Biochemist: The target is a carrier domain-containing protein from Actinomycetes, possibly just one domain of it: MPDATLTAELKDYLESEALIRFGEEITEDTDLFKAGVLDSFGYIALMNHLHERYGVELGEELLDSVRVSLRAIVELVEASAVPSAAHGEDGR

The starting binder is an antibody Fv: VH: QVQLQQPGAELVKPGASVKLSCKASGYTFTKNSIHWVKQRPGRGLEWIGRISPYSGLAKYNEKFKSKATLTVDKPSSTAYMQLSSLTSEDSAVYYCARNPPDIFTPIFYWGQGTTLTVSS VL: QAVVTQESALTTSPGETVTLTCRSSTGAVTTYNLANWVQEKPDHLFTGLIGGTSNRAPGVPARFSGSLIGDKAALTITGAQTEDEAIYFCALRVGTLLVFGGGTKLTVL

A model of the two together, with the target as the first chain:
């Protein structure tokens, strides 16, 4: 289960920096990249934020996701903070 | 072809407001932020802000927060910048520009600019 | 607030290699600054050259390349041509803002 505090922090960040509001139109499962609200500026800003705020590197790993969403970003941040063999199963 | 079309010139009086347009074509309008940039001779380029055509929300350089208002009209694929309480310091060329959606090749595409002259 | 600094002017000759630099007051320039290079020719004709530090825009001649050199972003023109005489601006992403340098006037004689 995603950490509710982490989810709230990332939601607030994304609404402020990517110029979106989560609700009926953009949900926590919406592909932000396909929707066009997370462009090259937004992606680099997000990566820098994740690095500075949570101490993690998410570049290529996030790009391997089929869906770039709030839920997926939270899950990737949590997975990157916990060493796990599950990280070796990319490319499925 | 990605194109951002801007009127060539606007002449306005001090104290008035003006609304500058930037009509996009050649891509899905809601897919990219539109940036606005000010150029004065010898002053280089200043980033004013950006707007998401998807949400209509904008981010501003603090210097311009009380001067500029960014909006979009999705049906016409047009972004707008309104400049209020015009003074001679607002005389400049104003550009709209966009980022590509591809995060591996972030390239700005520029409009031709609108020359704004604020003169009594 | 962040300041982005470029050489004010450089002179080169046709066939020579010239390098323009872009420095940030906030520290070393990295790939996270998403360095962009834009060419301005007379009558406000802007052309995007390089984005994301080193990615050449479609249709830009191969003689233009972008890189990081030391603590700076750099635009290198290998085999400069007379039509390369222009003003070159860099822009850096600093926090949530985009900050332009003052521009470098390149003269090709």
């Amino acid at each position: 289960m995603p950490d509710a505090t982490l989810t709230a922090e990332l939601k607030d960040y994304l609404e402020s920096e990517a110029l979106i509001r989560f609700g009926e139109e953009i949900t926590e499962d919406t592909d932000l990249f396909k929707a066009g609200v997370l462009d090259s500026f937004g992606y680099i800003a997000l990566m820098n934020h994740l690095h500075e705020r949570y101490g993690v590197e998410l570049g290529e790993e996030l790009l391997d996701s089929v869906r770039v969403s709030l839920r997926a970003i939270v899950e990737l941040v949590e997975a990157s903070a916990v060493p796990s063999a599950a990280h070796g199963e990319d490319g499925r | 072809q990605v194109q951002l079309q801007q009127p060539g010139a606007e002449l306005v009086k001090p104290g008035a407001s003006v609304k500058l347009s930037c009509k996009a074509s050649g891509y899905t309008f809601t897919k990219n932020s539109i940036h606005w940039v000010k150029q004065r001779p010898g002053r280089g380029l200043e980033w004013i802000g950006r707007i998401s055509p998807y949400s209509g929300l904008a981010k501003y350089n603090e210097k311009f927060k009380s001067k500029a208002t960014l909006t979009v009209d999705k049906p016409s694929s047009t972004a707008y910048m309104q400049l209020s309480s015009l003074t001679s310091e607002d005389s400049a060329v104003y550009y709209c520009a966009r980022n590509p959606p591809d995060i591996f090749t972030p390239i700005f595409y520029w409009g031709q600019g609108t020359t704004l002259t604020v003169s009594s | 607030q962040a300041v982005v600094t470029q050489e004010s002017a450089l002179t080169t000759s046709p066939g020579e290699t010239v390098t323009l630099t872009c420095r940030s007051s906030t520290g070393a320039v990295t790939t996270y600054n998403l360095a962009n290079w834009v060419q301005e020719k007379p009558d406000h004709l802007f052309t995007g050259l390089i984005g994301g530090t080193s990615n050449r825009a479609p249709g830009v001649p191969a003689r233009f390349s972008g890189s990081l050199i030391g603590d700076k972003a750099a635009l290198t023109i290998t085999g400069a041509q007379t039509e390369d005489e222009a003003i070159y601006f860099c822009a850096l992403r600093v926090g949530t803002l985009l900050v332009f340098g003052g521009g470098t006037k390149l003269t090709v004689l």

Where do they meet?

Structural biologist: Numbering sequentially along each chain, the target offers a hydrophobic helical patch at Phe41 and Ile44, beside Asp39 and Ser40. Nearby are its Glu17 and loops carrying Leu19, Glu25 and Val37. All structures and outcomes here are computed, not measured.

Biochemist: What happens with asparagine in place of heavy-chain Ser52 and phenylalanine in place of both light-chain Tyr32 and Arg93?

Structural biologist: Predicted binding is improved, and this mutant becomes the baseline. The asparagine keeps serine's packing against target Leu19 and adds hydrogen bonds to the Leu19 and Val37 backbones. Light-chain Phe32 trades a hydrogen bond to target Glu57 for contacts with Asn48, His51 and Leu58. Light-chain Phe93 meets target Phe41 as arginine did, plausibly suiting that ring better. Any of the three could contribute.

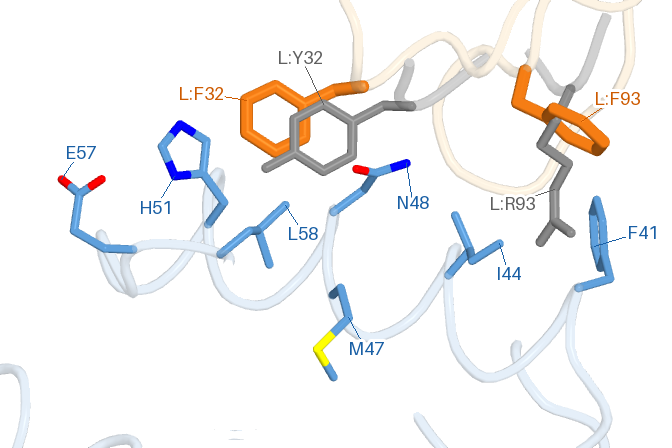
Phenylalanine in place of light-chain Tyr32 and Arg93 near target Phe41 and Asn48, with old side chains gray, new ones orange and target residues blue. Throughout, dashed lines are the polar contacts of just the one model drawn; the text follows the consensus of the predictions, so the two can differ.

Biochemist: And glycine in place of heavy-chain Ser33, arginine in place of heavy-chain Ser55, and serine in place of light-chain Thr96?

Structural biologist: The calculation strongly disfavors them. The original residues hydrogen-bond to target Asp39, the Leu19 loop and Glu17, respectively. Disturbing those anchors may be costly, but the mutant cannot be placed reliably.

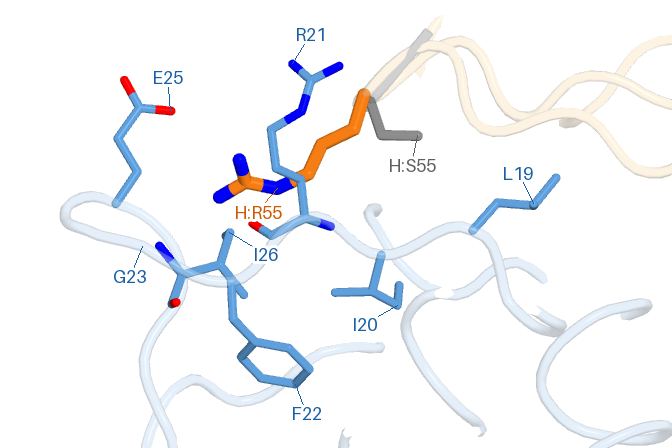
Arginine in place of heavy-chain Ser55, overlaid on the earlier pose near target Leu19 and Arg21.

Biochemist: How about proline in place of heavy-chain Arg50, with valine and leucine in place of light-chain Phe32 and Phe93?

Structural biologist: Predicted binding is reduced. Proline cannot donate arginine's hydrogen bond to the target's Glu17 backbone, and the small valine only grazes Ile44 and Asn48, losing the ring's packing. Leucine covers target Phe41 and adds Ile44, apparently without compensating.

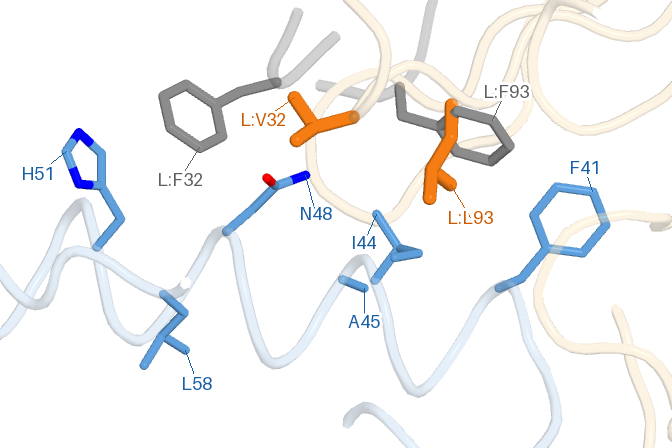
Valine and leucine in place of light-chain Phe32 and Phe93, near target Phe41, Ile44 and Asn48.

Biochemist: Suppose glutamine, phenylalanine and serine go in place of heavy-chain Ser33, Tyr54 and Pro106, with tryptophan in place of light-chain Phe93?

Structural biologist: That is predicted to weaken binding greatly. The baseline residues contact target Asp39, Val37, Ile44 and Phe41, respectively. The larger glutamine and tryptophan might crowd the interface, but no dependable arrangement emerges to check this.

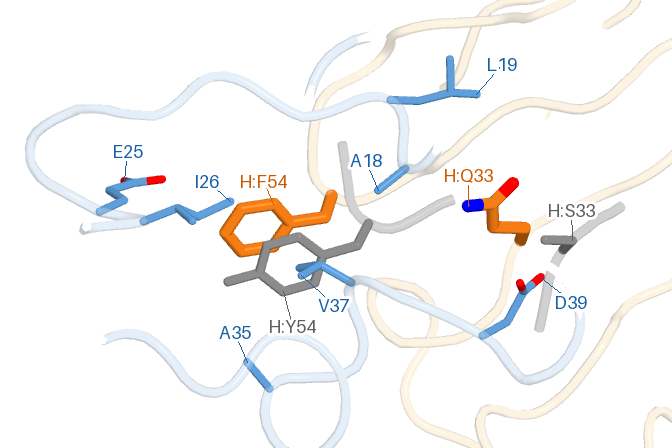
Glutamine and phenylalanine in place of heavy-chain Ser33 and Tyr54, near target Ile26, Val37 and Asp39.

Biochemist: What about tyrosine and phenylalanine in place of heavy-chain Lys31 and His35?

Structural biologist: The pair is disfavored by the calculation. Lysine rests against target Gly36 and histidine against Phe41. The mutant's placement is uncertain, so contacts cannot explain the loss.

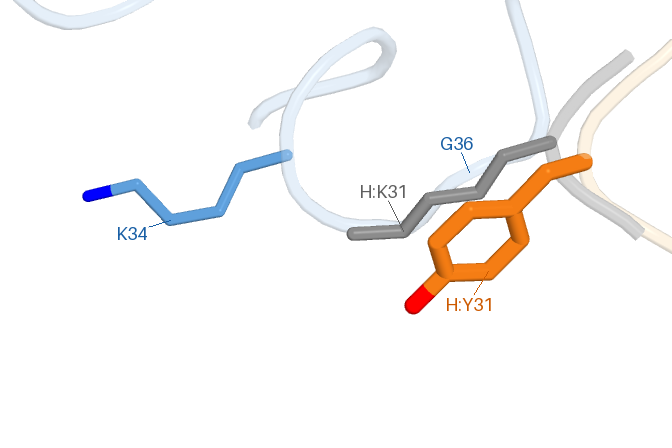
Tyrosine in place of heavy-chain Lys31, near target Lys34 and Gly36.

Biochemist: And arginine and leucine in place of heavy-chain Lys31 and Asn99?

Structural biologist: They are predicted to strengthen binding, and both enter the baseline. Arginine retains the contact with target Gly36 and adds a hydrogen bond to the Lys34 backbone. Leucine, like asparagine, lies against target Phe41, but offers a nonpolar surface. Either could account for the gain.

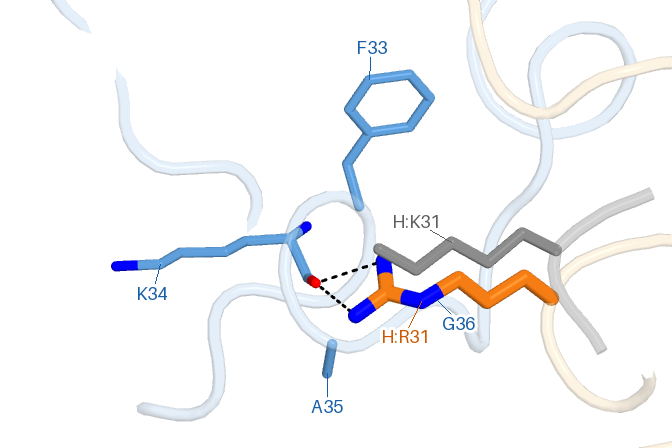
Arginine in place of heavy-chain Lys31, near target Lys34 and Gly36.

Biochemist: What comes of leucine, arginine and lysine in place of heavy-chain Arg31, Ser33 and Leu57, plus leucine in place of light-chain Phe93?

Structural biologist: Predicted binding is sharply reduced, with no trustworthy pose. The changes put at risk hydrogen bonds to target Lys34 and Asp39, and packing against Leu19 and Phe41. Arginine could complement the aspartate's charge, but may not fit where serine does.

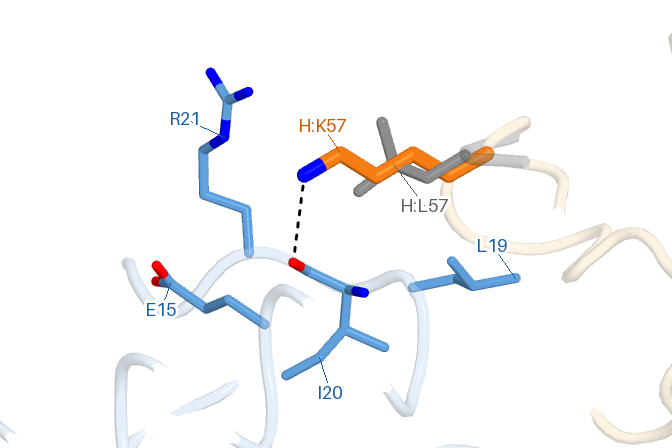
Lysine in place of heavy-chain Leu57, near target Leu19 and Arg21.

Biochemist: How do asparagine, glutamate and leucine fare in place of heavy-chain Tyr54, Pro101 and Pro106, with tyrosine in place of light-chain Phe32?

Structural biologist: Predicted binding is essentially unchanged, so the baseline stays. Asparagine keeps target Val37 but loses Glu25 and Ile26. The light-chain tyrosine exchanges target Leu58 for His51 and gains a backbone hydrogen bond to Asn48, perhaps offsetting that loss. Both prolines and their replacements only brush the target.

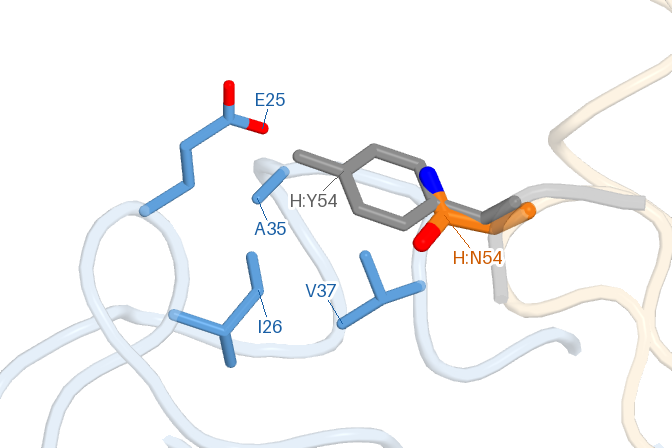
Asparagine in place of heavy-chain Tyr54, near target Glu25, Ile26 and Val37.

Biochemist: What of tyrosine and phenylalanine in place of heavy-chain Asn52 and Ser55, with tryptophan and arginine in place of light-chain Phe32 and Gly95?

Structural biologist: The calculation disfavors this mutant. The heavy-chain rings add packing, and tyrosine bonds to the target's Gly36 and Val37 backbones, but hydrogen bonds to Ala18, Leu19 and Arg21 disappear. Tryptophan gains a bond to target His51, while arginine hardly engages. Small polar residues seem better suited to the target's Leu19 loop.

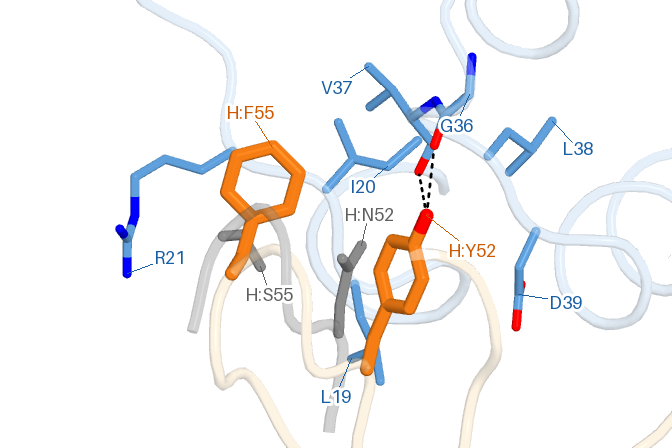
Tyrosine and phenylalanine in place of heavy-chain Asn52 and Ser55, near target Leu19, Arg21 and Val37.

Biochemist: And asparagine and leucine in place of heavy-chain Leu99 and Ile103?

Structural biologist: Together they are predicted to weaken binding. Asparagine exchanges packing against target Phe41 for a hydrogen bond to Ser40, while the new leucine keeps isoleucine's partners. Elsewhere, backbone hydrogen bonds involving target Asp39 and Ala18 vanish. Those losses or thinner coverage of Phe41 may be responsible.

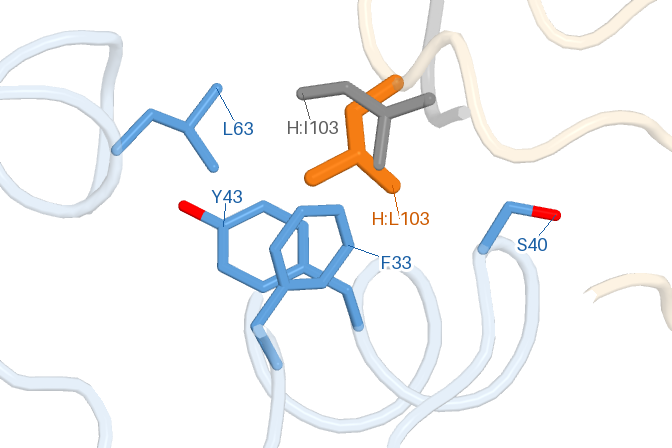
Leucine in place of heavy-chain Ile103, near target Phe33, Tyr43 and Leu63.

Biochemist: What does arginine do in place of both heavy-chain Tyr54 and Lys59?

Structural biologist: Predicted binding is reduced. Heavy-chain Arg54 forms a salt bridge with target Glu25 but loses Ile26, and heavy-chain Arg59 keeps the bridge to target Glu17 but loses Leu19. Charge pairing, which competes with hydration, may not repay the lost packing.

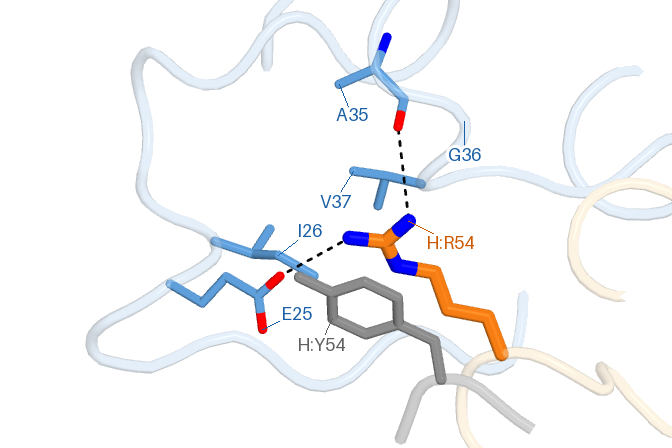
Arginine in place of heavy-chain Tyr54, near target Glu25, Ile26 and Val37.

Biochemist: How about glutamine, valine and tryptophan in place of heavy-chain Thr30, Tyr54 and Leu99?

Structural biologist: This combination is disfavored by the calculation. Glutamine only skims target Gly36, as threonine does, and tryptophan keeps the Phe41 contact. Valine loses target Glu25 and Ile26, but the earlier asparagine mutant lost them without a net penalty, so that may not be the whole explanation.

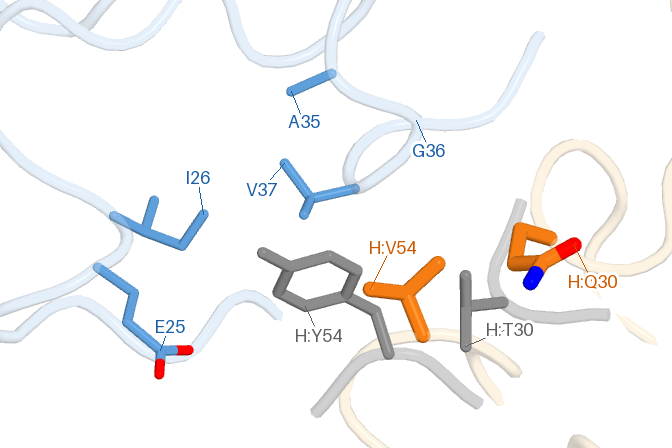
Glutamine and valine in place of heavy-chain Thr30 and Tyr54, near target Glu25, Gly36 and Val37.

Biochemist: And aspartate, alanine and phenylalanine in place of heavy-chain Arg50, Leu57 and Ile103?

Structural biologist: They are predicted to weaken binding substantially. Aspartate loses the hydrogen bond to the target's Glu17 backbone and may be repelled by that acidic residue. Alanine no longer reaches target Arg21, and phenylalanine loses Ser40. Hydrogen bonds from heavy-chain Ser33 and Asn52 also drop out, suggesting wider disruption.

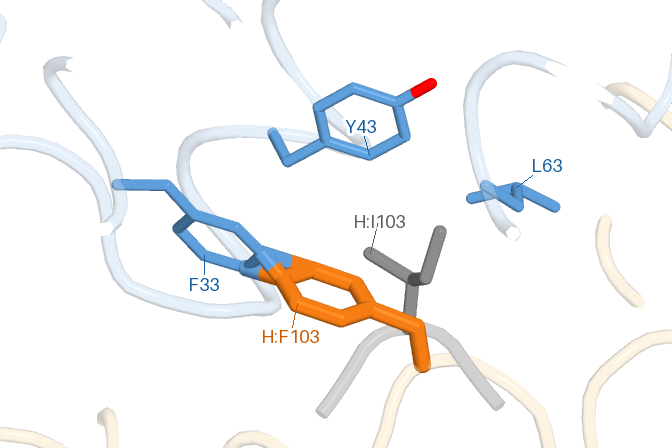
Phenylalanine in place of heavy-chain Ile103 near target Phe33, Tyr43 and Leu63, with the old binder overlaid on the new pose.

Biochemist: What happens with asparagine, leucine, threonine and leucine in place of heavy-chain Leu99, Pro106, Ile107 and Phe108?

Structural biologist: This mutant is favored by the calculation and becomes the baseline. Heavy-chain Leu106 packs against target Phe41 and Ile44, where proline only grazed Ser40, and heavy-chain Leu108 gains a contact with Phe41. Asparagine now hydrogen-bonds to target Asp39 while keeping Phe41. Threonine, like isoleucine, makes no consistent contact. Asparagine here also appeared in a disfavored mutant, so its value may depend on neighbors covering the hydrophobic patch.

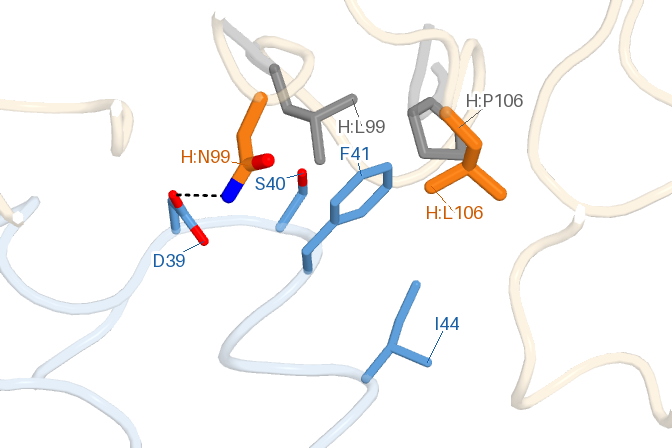
Asparagine and leucine in place of heavy-chain Leu99 and Pro106, near target Asp39, Phe41 and Ile44.

Biochemist: Suppose lysine, glutamate and asparagine go in place of heavy-chain Arg50, Ser55 and Asp102?

Structural biologist: Predicted binding is reduced. Lysine preserves the bond to the target's Glu17 backbone. Glutamate gains a salt bridge with target Arg21, but gives up serine's hydrogen bonds and approaches the like-charged Glu25. Asparagine loses the backbone bond to target Ser40. These costs apparently outweigh the bridge.

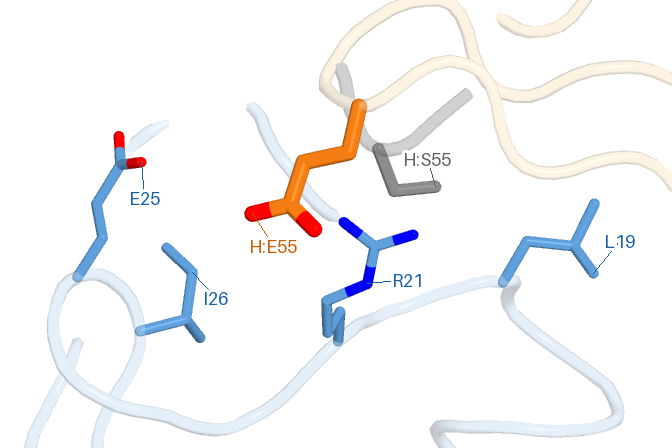
Glutamate in place of heavy-chain Ser55, near target Arg21 and Glu25.

Biochemist: What about lysine, arginine and phenylalanine in place of heavy-chain Arg31, Asn32 and Leu57?

Structural biologist: The calculation heavily disfavors them. Each keeps its predecessor's target partners: Gly36, a faint touch on Asp39, and Leu19 with Arg21. Heavy-chain Ser55 loses its backbone bond to target Arg21, but the contacts hardly explain so large a drop.

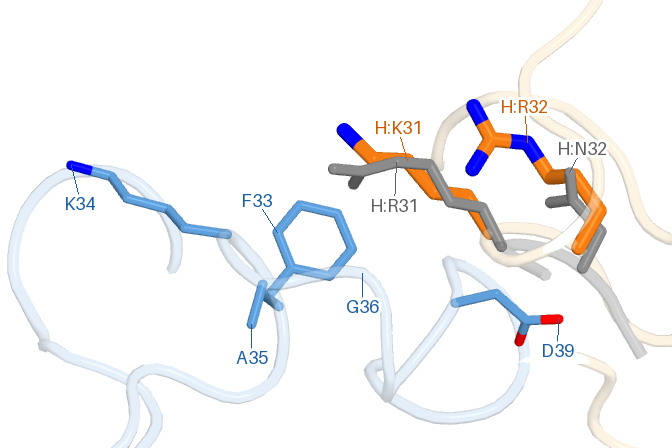
Lysine and arginine in place of heavy-chain Arg31 and Asn32, near target Gly36 and Asp39.

Biochemist: And lysine in place of both heavy-chain Arg31 and Arg50, with arginine in place of light-chain Leu34?

Structural biologist: Predicted binding is greatly reduced. Heavy-chain Lys31 still meets target Gly36, but heavy-chain Lys50 trades the bond to target Glu17 for Leu19 packing. The light-chain arginine keeps target Ile44 and loses Phe41, bringing a probably unwelcome charge to that patch. Backbone bonds to target Arg21 and Ser40 also disappear.

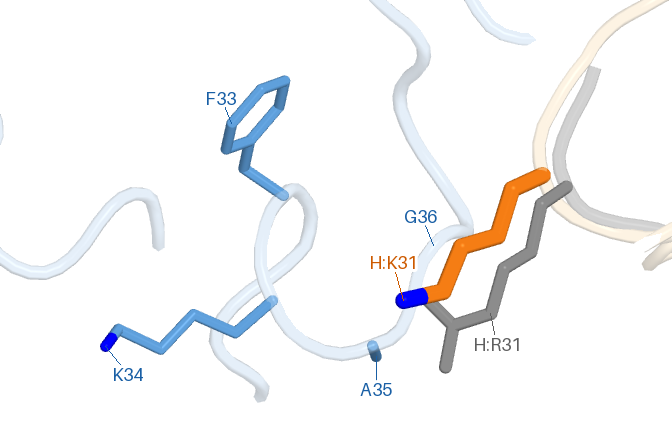
Lysine in place of heavy-chain Arg31, near target Lys34 and Gly36.

Biochemist: Which design comes out best overall?

Structural biologist: The current baseline, whose predicted binding is far better than the start's, with a confidently modelled interface. It carries heavy-chain Arg31, Asn52, Leu106, Thr107 and Leu108, plus light-chain Phe32 and Phe93, while heavy-chain Asn99 is restored.

Its sequence is: VH: QVQLQQPGAELVKPGASVKLSCKASGYTFTRNSIHWVKQRPGRGLEWIGRINPYSGLAKYNEKFKSKATLTVDKPSSTAYMQLSSLTSEDSAVYYCARNPPDIFTLTLYWGQGTTLTVSS VL: QAVVTQESALTTSPGETVTLTCRSSTGAVTTFNLANWVQEKPDHLFTGLIGGTSNRAPGVPARFSGSLIGDKAALTITGAQTEDEAIYFCALFVGTLLVFGGGTKLTVL

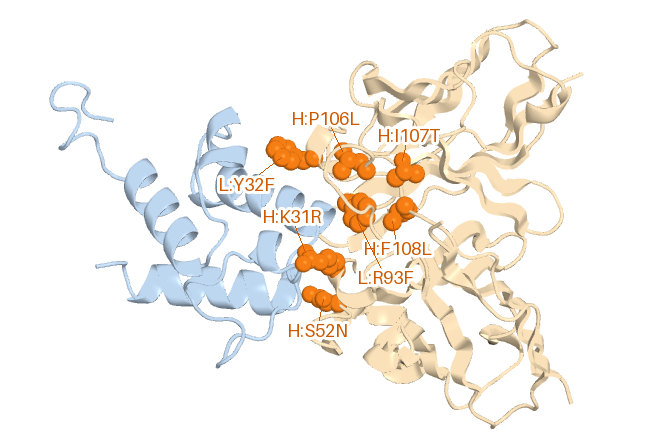
The final complex, with the target pale blue, the binder pale orange and side chains that differ from the start as orange spheres.

Biochemist: So what does this target want from a binder?

Structural biologist: The predictions favor hydrophobic cover over target Phe41 and Ile44, supplied by heavy-chain Leu106 and Leu108 and light-chain Phe32, Leu34 and Phe93. Beside it, they favor small hydrogen-bonding residues: heavy-chain Ser33 and Asn99 at target Asp39, and heavy-chain Asn52 and Ser55 along the backbone around target Leu19. Long basic side chains, heavy-chain Arg50 and Lys59, engage target Glu17.

Because changes come in groups, preferences at single positions remain inferences. Still, the predictions argue against replacing heavy-chain Ser33, putting bulk or charge at heavy-chain Ser55, bringing charge onto the hydrophobic patch, or sacrificing packing and backbone hydrogen bonds for a new salt bridge.